Scientist: The target is an AraC effector-binding domain-containing protein from Tessaracoccus, possibly just one domain of it. Its site combines helices, strands and loops.

Target sequence: MSDTLISSDAGWPEPALLEGEAIPTAVVRHDGVTVADLRDLFDSAYSKVALALGAQSNPPAGPAIAVYEGDVASTFSIEIGFPVDTALADPQDDIVGSELPPGPLAALTHIGPYDRLPDAWASLMGWLSTEGHTPGRRFGEIYVSEPGPDADPERLRTDLFVTLA

Starting minibinder, 63 residues: MDEKYKKAVKVLTELADVFDEAKKEGDPDFLAKAGPIYYIAQQLYDDYPGNDEELRSLWARIQ

In silico complex, binder last:
């Protein structure tokens, strides 16, 4: 496999199919959540994961990630955390080992402000439909550049992915 | 009323409420953390183009 979700410097400026292997992650996982829960779930998740990884000498191996599973219009599962070089041996509090999914999956890199992410998702999902692929249940975002008040929004990189059914 | 419309109202209401809280607390980055949710809300909204005042009002709150 020539590409994986976190190993491409250039990313995927146009939608592409990936066949890479799963990538281990350390995450806070929540099941049976709704849109109403979402903001609270993100508020402390990344710092919790980073602290747990530091305690295990297993620091984040890449950018922050969020992986969704299921029907976000109803209830769904979410995993919030980081990729790691070493899969977690044991859970720590509510931090568990998981993965960025293996291929086959579709990916697209968005360069620009976050308020255009829906357009990027529409492009990726439209492309899947045009190519005759059905989206799977797992999808997510990889925040390659760190957001913040000093970041140039036009240079932010967010990689999108969706598994194939 | 069909089940798809009920879903649209539910998702848009929940997202609009979260956006109101995020804006009030100065958390503009929530959109990045909710990108897939925003996309699904947009799809649900687009299924009822142009004519529904409740959906239009909700959609305006998340712009």
């Amino acid at each position: 496999m020539s590409d994986t979700l976190i190993s491409s410097d250039a990313g995927w400026p146009e939608p592409a199919l990936l066949e890479g292997e799963a990538i281990p992650t350390a995450v806070v996982r929540h099941d049976g959540v709704t849109v109403a829960d979402l903001r609270d779930l993100f508020d402390s998740a990344y710092s919790k994961v980073a602290l747990a990884l530091g305690a295990q000498s297993n620091p984040p191996a890449g950018p922050a990630i969020a992986v969704y599973e299921g029907d976000v219009a109803s209830t769904f599962s979410i995993e919030i955390g980081f990729p790691v070089d070493t899969a977690l041996a044991d859970p720590q509090d509510d931090i568990v080992g998981s993965e960025l999914p293996p291929g086959p999956l579709a990916a697209l890199t968005h360069i620009g402000p976050y308020d255009r992410l829906p357009d990027a998702w529409a492009s990726l999902m439209g492309w899947l439909s045009t190519e005759g692929h059905t989206p799977g249940r797992r999808f997510g975002e990889i925040y390659v550049s760190e957001p913040g008040p000093d970041a140039d929004p036009e240079r932010l990189r967010t990689d999108l992915f969706v598994t194939l059914a | 009323m069909d089940e798809k419309y009920k879903k649209a109202v539910k998702v848009l209401t929940e997202l609009a409420d979260v956006f109101d809280e995020a804006k009030k607390e100065g958390d503009p980055d929530f959109l990045a953390k909710a990108g897939p949710i925003y996309y699904i809300a947009q799809q649900l909204y687009d299924d009822y183009p142009g004519n529904d005042e409740e959906l239009r009002s909700l959609w305006a709150r998340i712009q």

How does it sit?

Colleague: Its first helix runs past target V35, A36 and R39, while its second meets aromatics including target Y68, W121 and F139. Every structure and binding outcome here is computed, not measured.

Scientist: The first candidate carries binder mutations E14L, E25W, G35H and I37V. E14 touches target V35 and A36, E25 pairs with target R39, G35 grazes target W121 and E141, and I37 meets target V35, L38, Y68 and V72. What happens to binding?

Colleague: It likely goes down, and no reliable pose emerges. Losing a salt bridge or crowding the glycine's space could contribute. The start remains the working design.

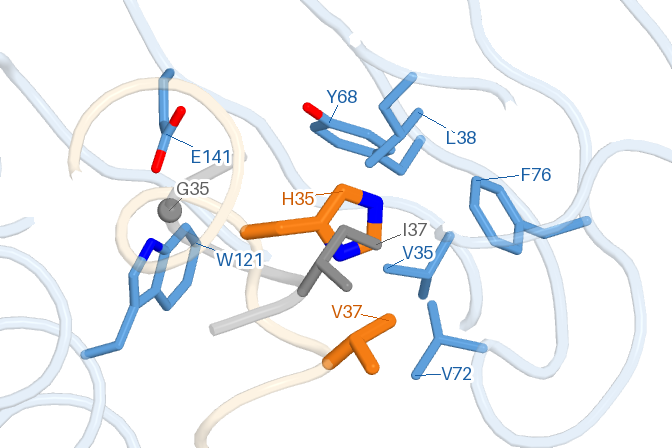
Binder I37V and G35H near target V35, L38, Y68, W121 and E141, with old side chains gray, new ones orange and target residues blue. Dashes in these pictures mark polar contacts in a single prediction; the text follows the consensus of the predictions, so the two can differ.

Scientist: A22 rests against target R39, and Q42 brushes target P118. Do A22G and Q42D leave binding intact?

Colleague: No, they are predicted to impair it, leaving the placement uncertain. Glycine may loosen the first helix, though its effect isn't isolated.

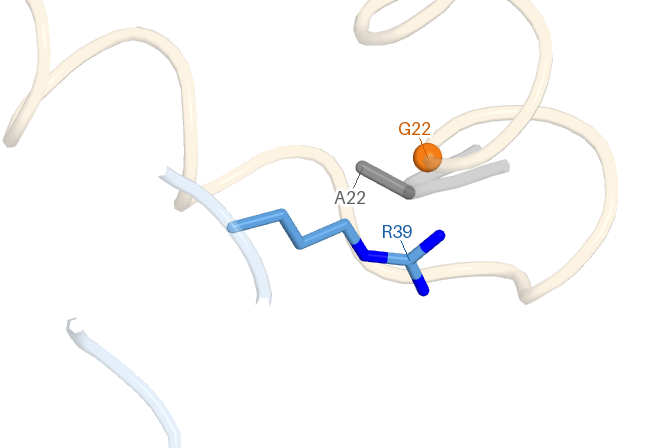
Binder A22G beside target R39.

Scientist: Y38 lies against target P118. Should Y38Q go into affinity maturation?

Colleague: Yes, it seems to boost binding, and becomes the working design. Glutamine still reaches target P118, and binder G35 gains a backbone hydrogen bond with target E141. Perhaps the smaller side chain lets the helix settle differently.

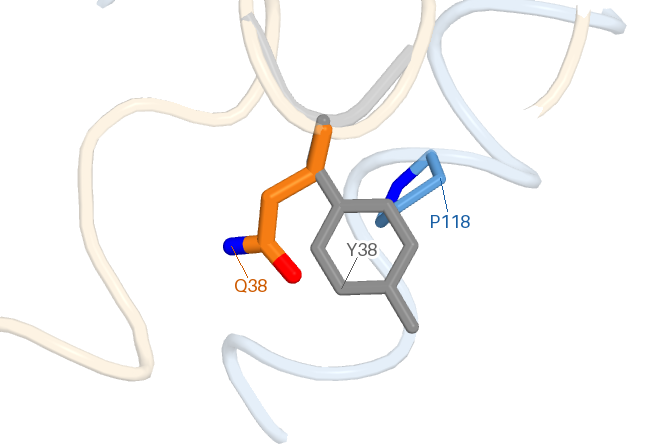
Binder Y38Q beside target P118.

Scientist: K33 now touches target Y143, and P36 meets target Y68, W121, F139 and E141. How would you classify binding with K33R and P36Y?

Colleague: Increased, in the prediction, so both stay. R33 spans target F42 and Y143. Y36 keeps the aromatic contacts, adds target V72 and makes a backbone hydrogen bond with target E141. Tyrosine may fill this hollow better, and removing proline may regularize the helix, but the pair shares the credit.

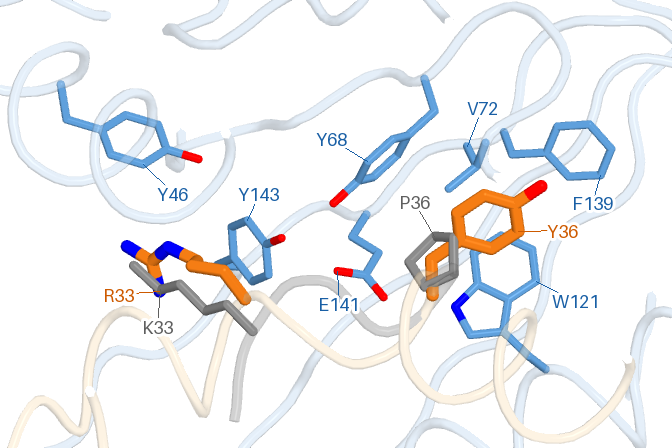
Binder P36Y and K33R among target Y68, V72, W121, F139, E141 and Y143.

Scientist: I37 contacts target V35, L38 and Y68. Tell me what I37L does to affinity.

Colleague: It raises predicted affinity and is kept. Leucine touches target L38 and Y68 but leaves V35, so added contact isn't the explanation. Its shape or greater preference for helices may help.

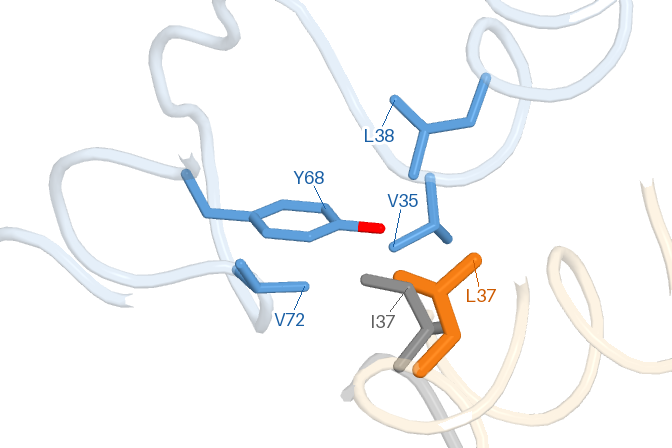
Binder I37L near target V35, L38, Y68 and V72.

Scientist: F30 leans on target R39 and F42, and Y36 sits among target Y68, V72, W121 and F139. What happens with F30Y and Y36I?

Colleague: Binding likely falls sharply, with no dependable pose. Isoleucine may underfill the aromatic hollow, or the added hydroxyl at binder position 30 may fit poorly.

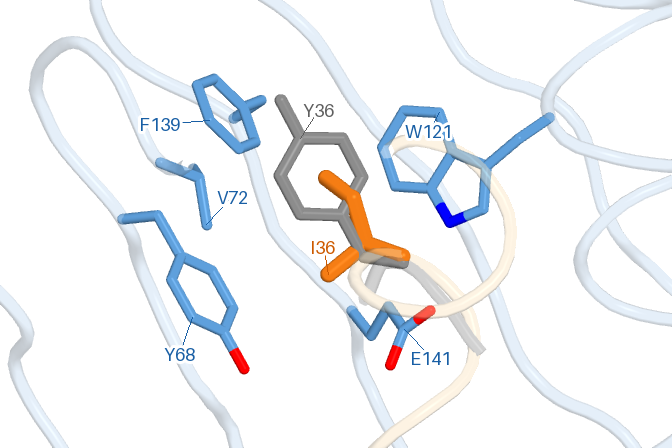
Binder Y36I among target Y68, V72, W121, F139 and E141.

Scientist: V18 touches target A36 and R39, while F19, P28 and S57 have no lasting target contact. Does binding survive V18L, F19V, P28E and S57E?

Colleague: Yes, and it is predicted to improve, so all four join the working design. L18 additionally reaches target V35, and E28 hydrogen-bonds to target Y114. Binder E14 also bonds to the backbone of target A36. Any of these could help; V19 and E57 still make no stable contact.

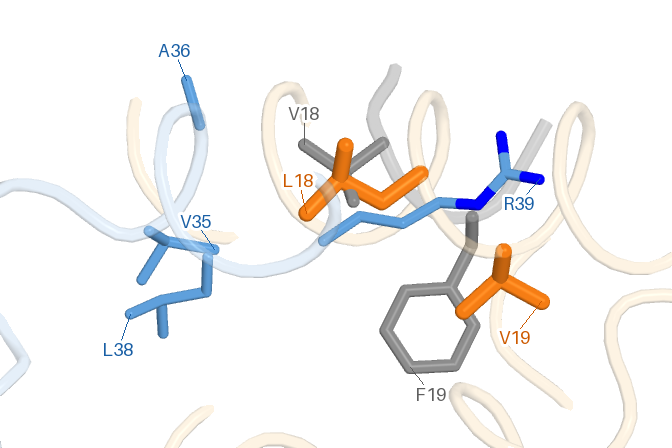
Binder V18L and F19V, with target V35, A36, L38 and R39.

Scientist: K7 and L44 touch target A73, L15 touches target V35, and A22 touches target R39. Should K7I, L15M, A22G and L44V go forward?

Colleague: No, they seem to undermine binding severely, and the pose becomes unreliable. Glycine and the beta-branched isoleucine and valine may weaken the helices. A22G has now appeared in two losing candidates, though never alone.

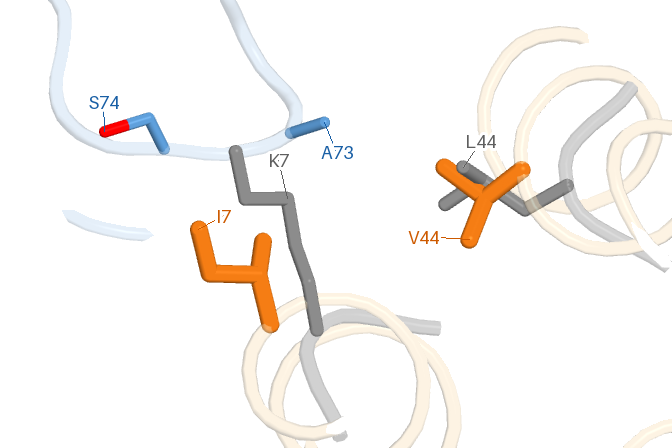
Binder K7I and L44V near target A73 and S74.

Scientist: E28 bonds to target Y114, and R33 lies against target F42, Y46 and Y143. Classify the effect of E28Y with R33M.

Colleague: Decreased binding is predicted, so neither stays. Y28 trades its hydrogen bond for contact with target G148. M33 retains all three aromatic neighbors and gains a backbone bond with target Y68, but lacks the positive charge that can attract aromatic rings. Either loss might matter.

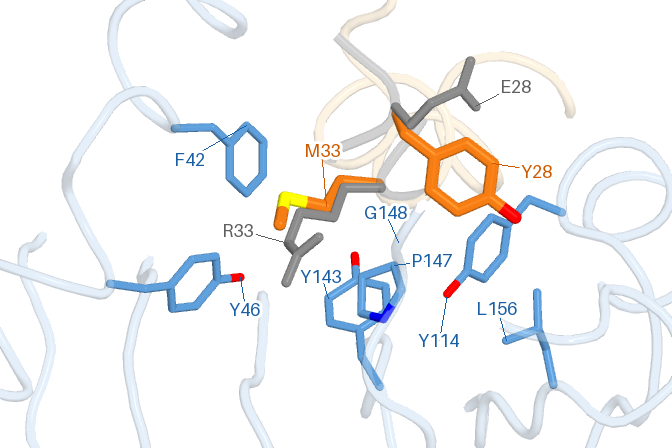
Binder R33M and E28Y near target F42, Y46, Y114, Y143 and G148.

Scientist: K10 skims target T34. E14 and L18 cover target V35 and A36, and L18 and A22 touch target R39. What do K10L, E14R, L18K and A22L do to affinity?

Colleague: They lower it greatly in the model. R14 loses the backbone hydrogen bond, K18 retains only target A36, L10 makes no steady contact, and L22 still meets target R39. New positive charges near that arginine are plausibly unfavorable.

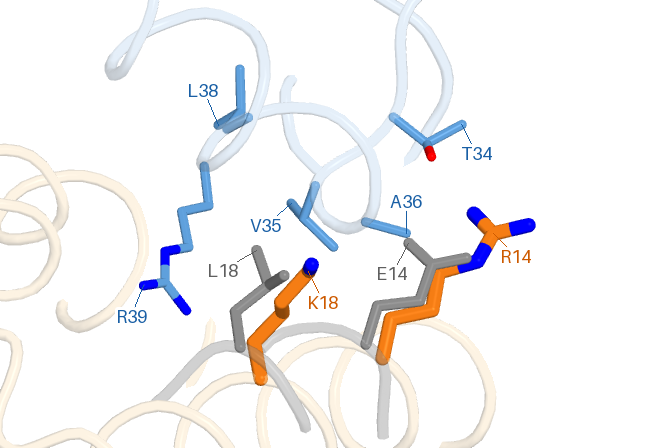
Binder L18K and E14R near target T34, V35, A36, L38 and R39.

Scientist: E14 bonds to target A36, E25 pairs with target R39, F30 touches target R39 and F42, and I40 meets target V72. What happens with E14R, E25K, F30Y and I40A?

Colleague: Binding likely drops steeply, without a credible pose. Two charge reversals may repel target R39, and alanine offers less nonpolar surface, but the causes can't be separated.

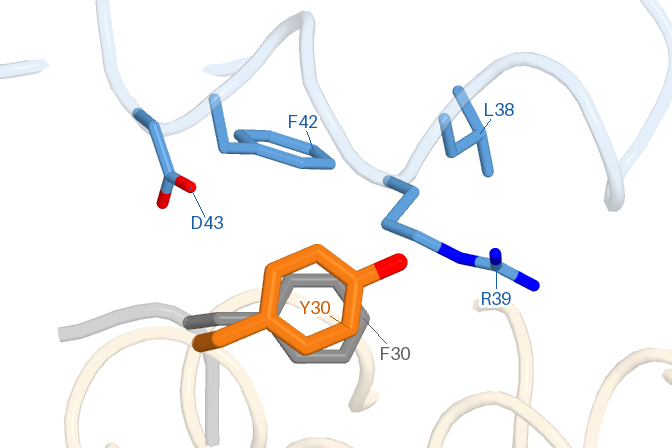
Binder F30Y near target L38, R39, F42 and D43.

Scientist: L44 touches target A73, Q42 grazes target P118, and M1 and D47 lack steady contacts. Do M1P, Q42K, L44Y and D47S preserve binding?

Colleague: Yes, and they improve the prediction, giving a new working design. Y44 stays on target A73, while the other three make no lasting contact. Binder K10 gains a bond to the backbone of target S74, and binder E14 switches its bond from target A36 to V35. A small repositioning may explain the gain.

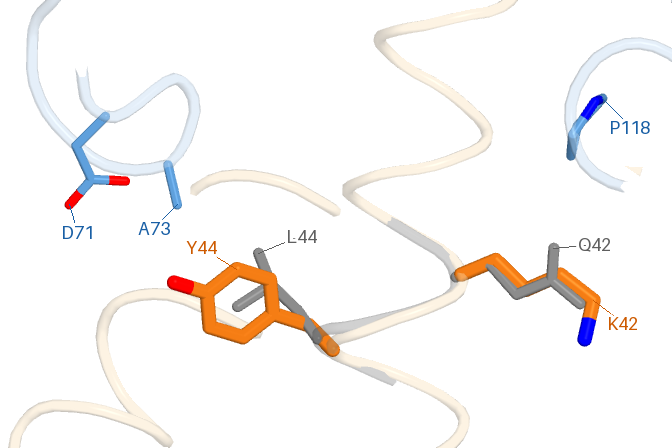
Binder L44Y and Q42K with target D71, A73 and P118.

Scientist: E14 now bonds to target V35, L15 touches that same valine, E21 pairs with target R39, and D29 brushes target P147. Should we advance E14L, L15Q, E21L and D29E?

Colleague: No, they seem to weaken binding badly. L14 finds target V35, L38 and F76 but loses the hydrogen bond. Q15 loses contact, L21 cannot form the salt bridge, and E29 changes little. The new nonpolar contacts apparently don't compensate.

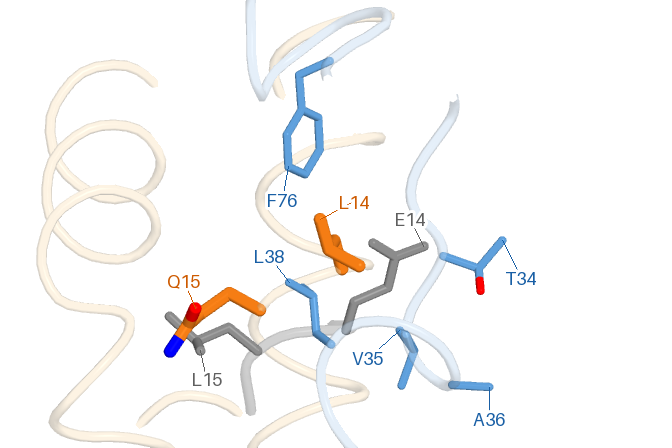
Binder E14L and L15Q near target T34, V35, A36, L38 and F76.

Scientist: Y36 occupies the aromatic hollow, and I40 touches target V72. How do you classify Y36L with I40L?

Colleague: As a large predicted decrease. L36 still meets target Y68, W121 and F139, but loses target V72 and the backbone bond with target E141. L40 adds target F139. As with Y36I, the ring may be missed, though both candidates carry a second mutation.

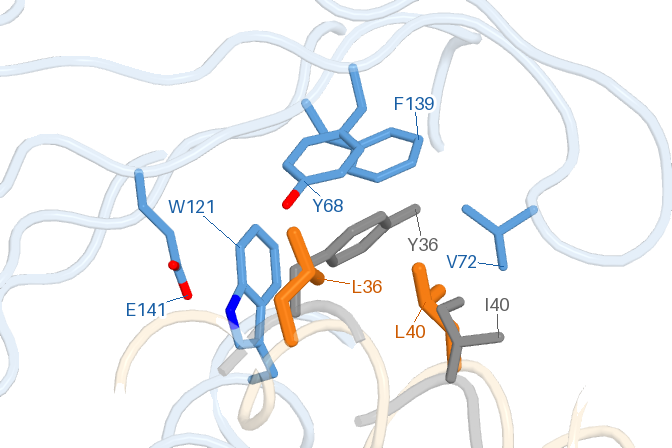
Binder Y36L and I40L among target Y68, V72, W121, F139 and E141.

Scientist: L31 only grazes target Y114. Tell me how L31Q affects affinity.

Colleague: It lowers computed affinity substantially. Q31 makes no stable contact, and binder Q38 leaves target P118. That hardly explains so large a drop; leucine might support the binder's own fold.

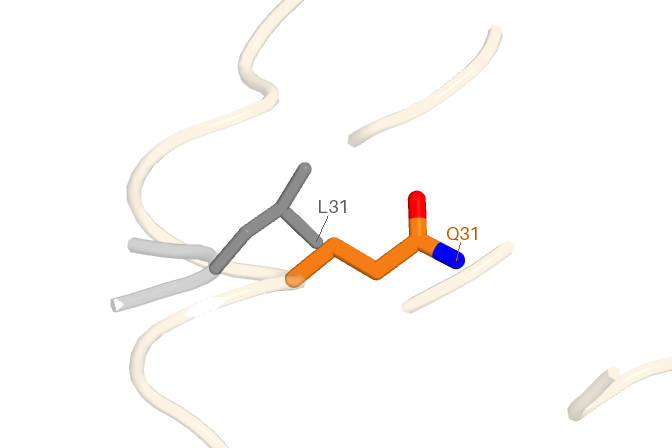
Binder L31Q, with no target residue close enough to draw.

Scientist: E25 forms a salt bridge with target R39, and R33 meets target F42, Y46 and Y143. What happens with E25S and R33Y?

Colleague: Binding likely goes far down. S25 keeps only a hydrogen bond to target R39, while Y33 touches the same aromatics. Both mutations remove a charge, which may matter more than keeping the neighbors.

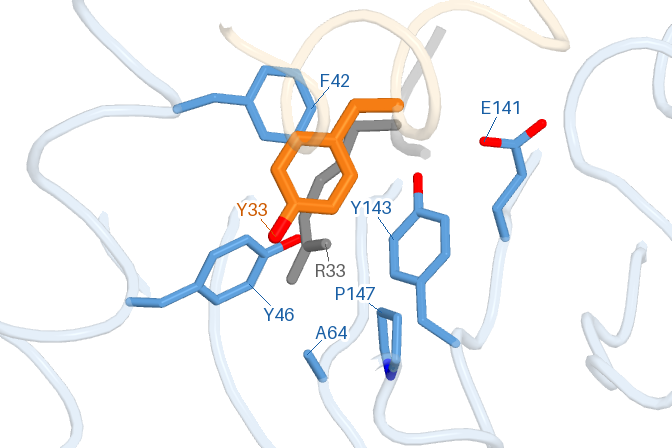
Binder R33Y near target F42, Y46, E141 and Y143.

Scientist: D27, in a loop, pairs with target R39 and lies near the similarly charged target D43. Does D27E leave binding intact?

Colleague: No, a severe loss is predicted. E27 keeps those contacts, but elsewhere binder E14 loses its backbone bond, binder A32 leaves target P147, and binder R33 leaves target F42. The extra carbon may disturb the turn between the helices.

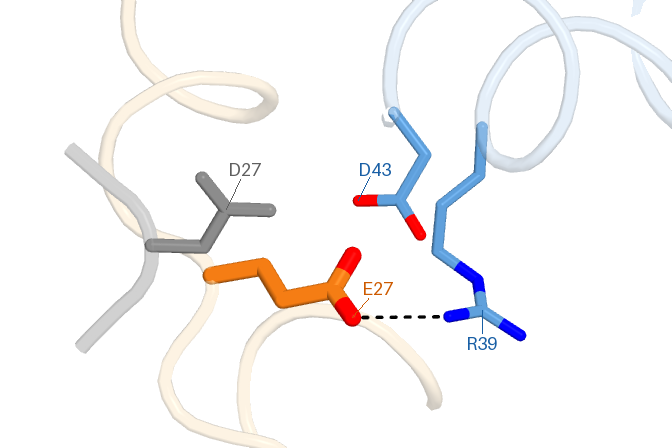
Binder D27E beside target R39 and D43.

Scientist: R33 spans target F42, Y46 and Y143. Should R33A enter affinity maturation?

Colleague: No, it seems to undermine binding heavily. Alanine keeps target F42 and gains a backbone bond with target Y68, but loses target Y46 and Y143. This single mutation shows that the prediction depends on the arginine, probably for both reach and charge.

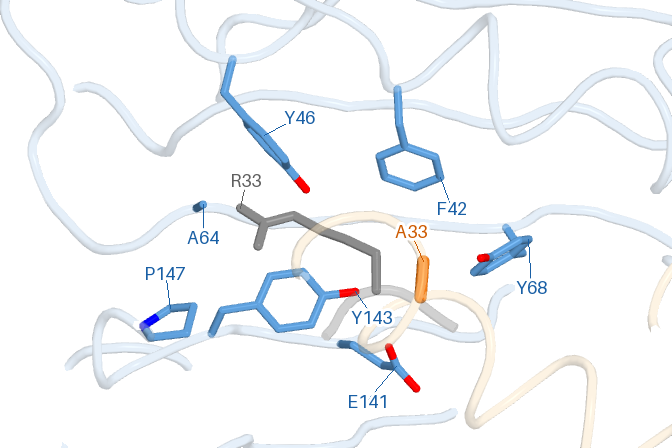
Binder R33A near target F42, Y46, Y68 and Y143.

Scientist: Which design comes out best?

Colleague: The working design carrying M1P, V18L, F19V, P28E, K33R, P36Y, I37L, Y38Q, Q42K, L44Y, D47S and S57E. Its predicted binding is far better than the start's, with a confidently modelled interface.

Final sequence: PDEKYKKAVKVLTELADLVDEAKKEGDEDFLARAGYLQYIAKQYYDSYPGNDEELRELWARIQ

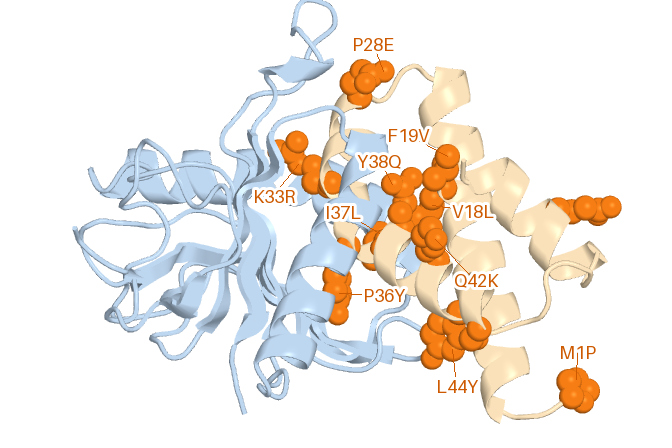
The final complex, with the target pale blue, the binder pale orange and side chains differing from the start as orange spheres.

Scientist: So what does this target want from a binder?

Colleague: The predictions favor a second helix with Y36 among target Y68, W121 and F139, R33 against target F42, Y46 and Y143, and leucine at 37 against target L38. Glutamine is preferred over tyrosine at binder position 38. Binder F30, Y39 and I40 add packing, though Y39 was never varied.

Around target R39, they favor acidic binder residues: E21, E25 and specifically aspartate at 27. Binder L15 and L18 cover target V35, while E14 bonds to its backbone.

They argue against shrinking binder R33, lengthening D27 or swapping L31 for glutamine. Less certainly, because these mutations came in groups, they discourage aliphatic replacements for binder Y36, glycine in the first helix, and positive charges near target R39.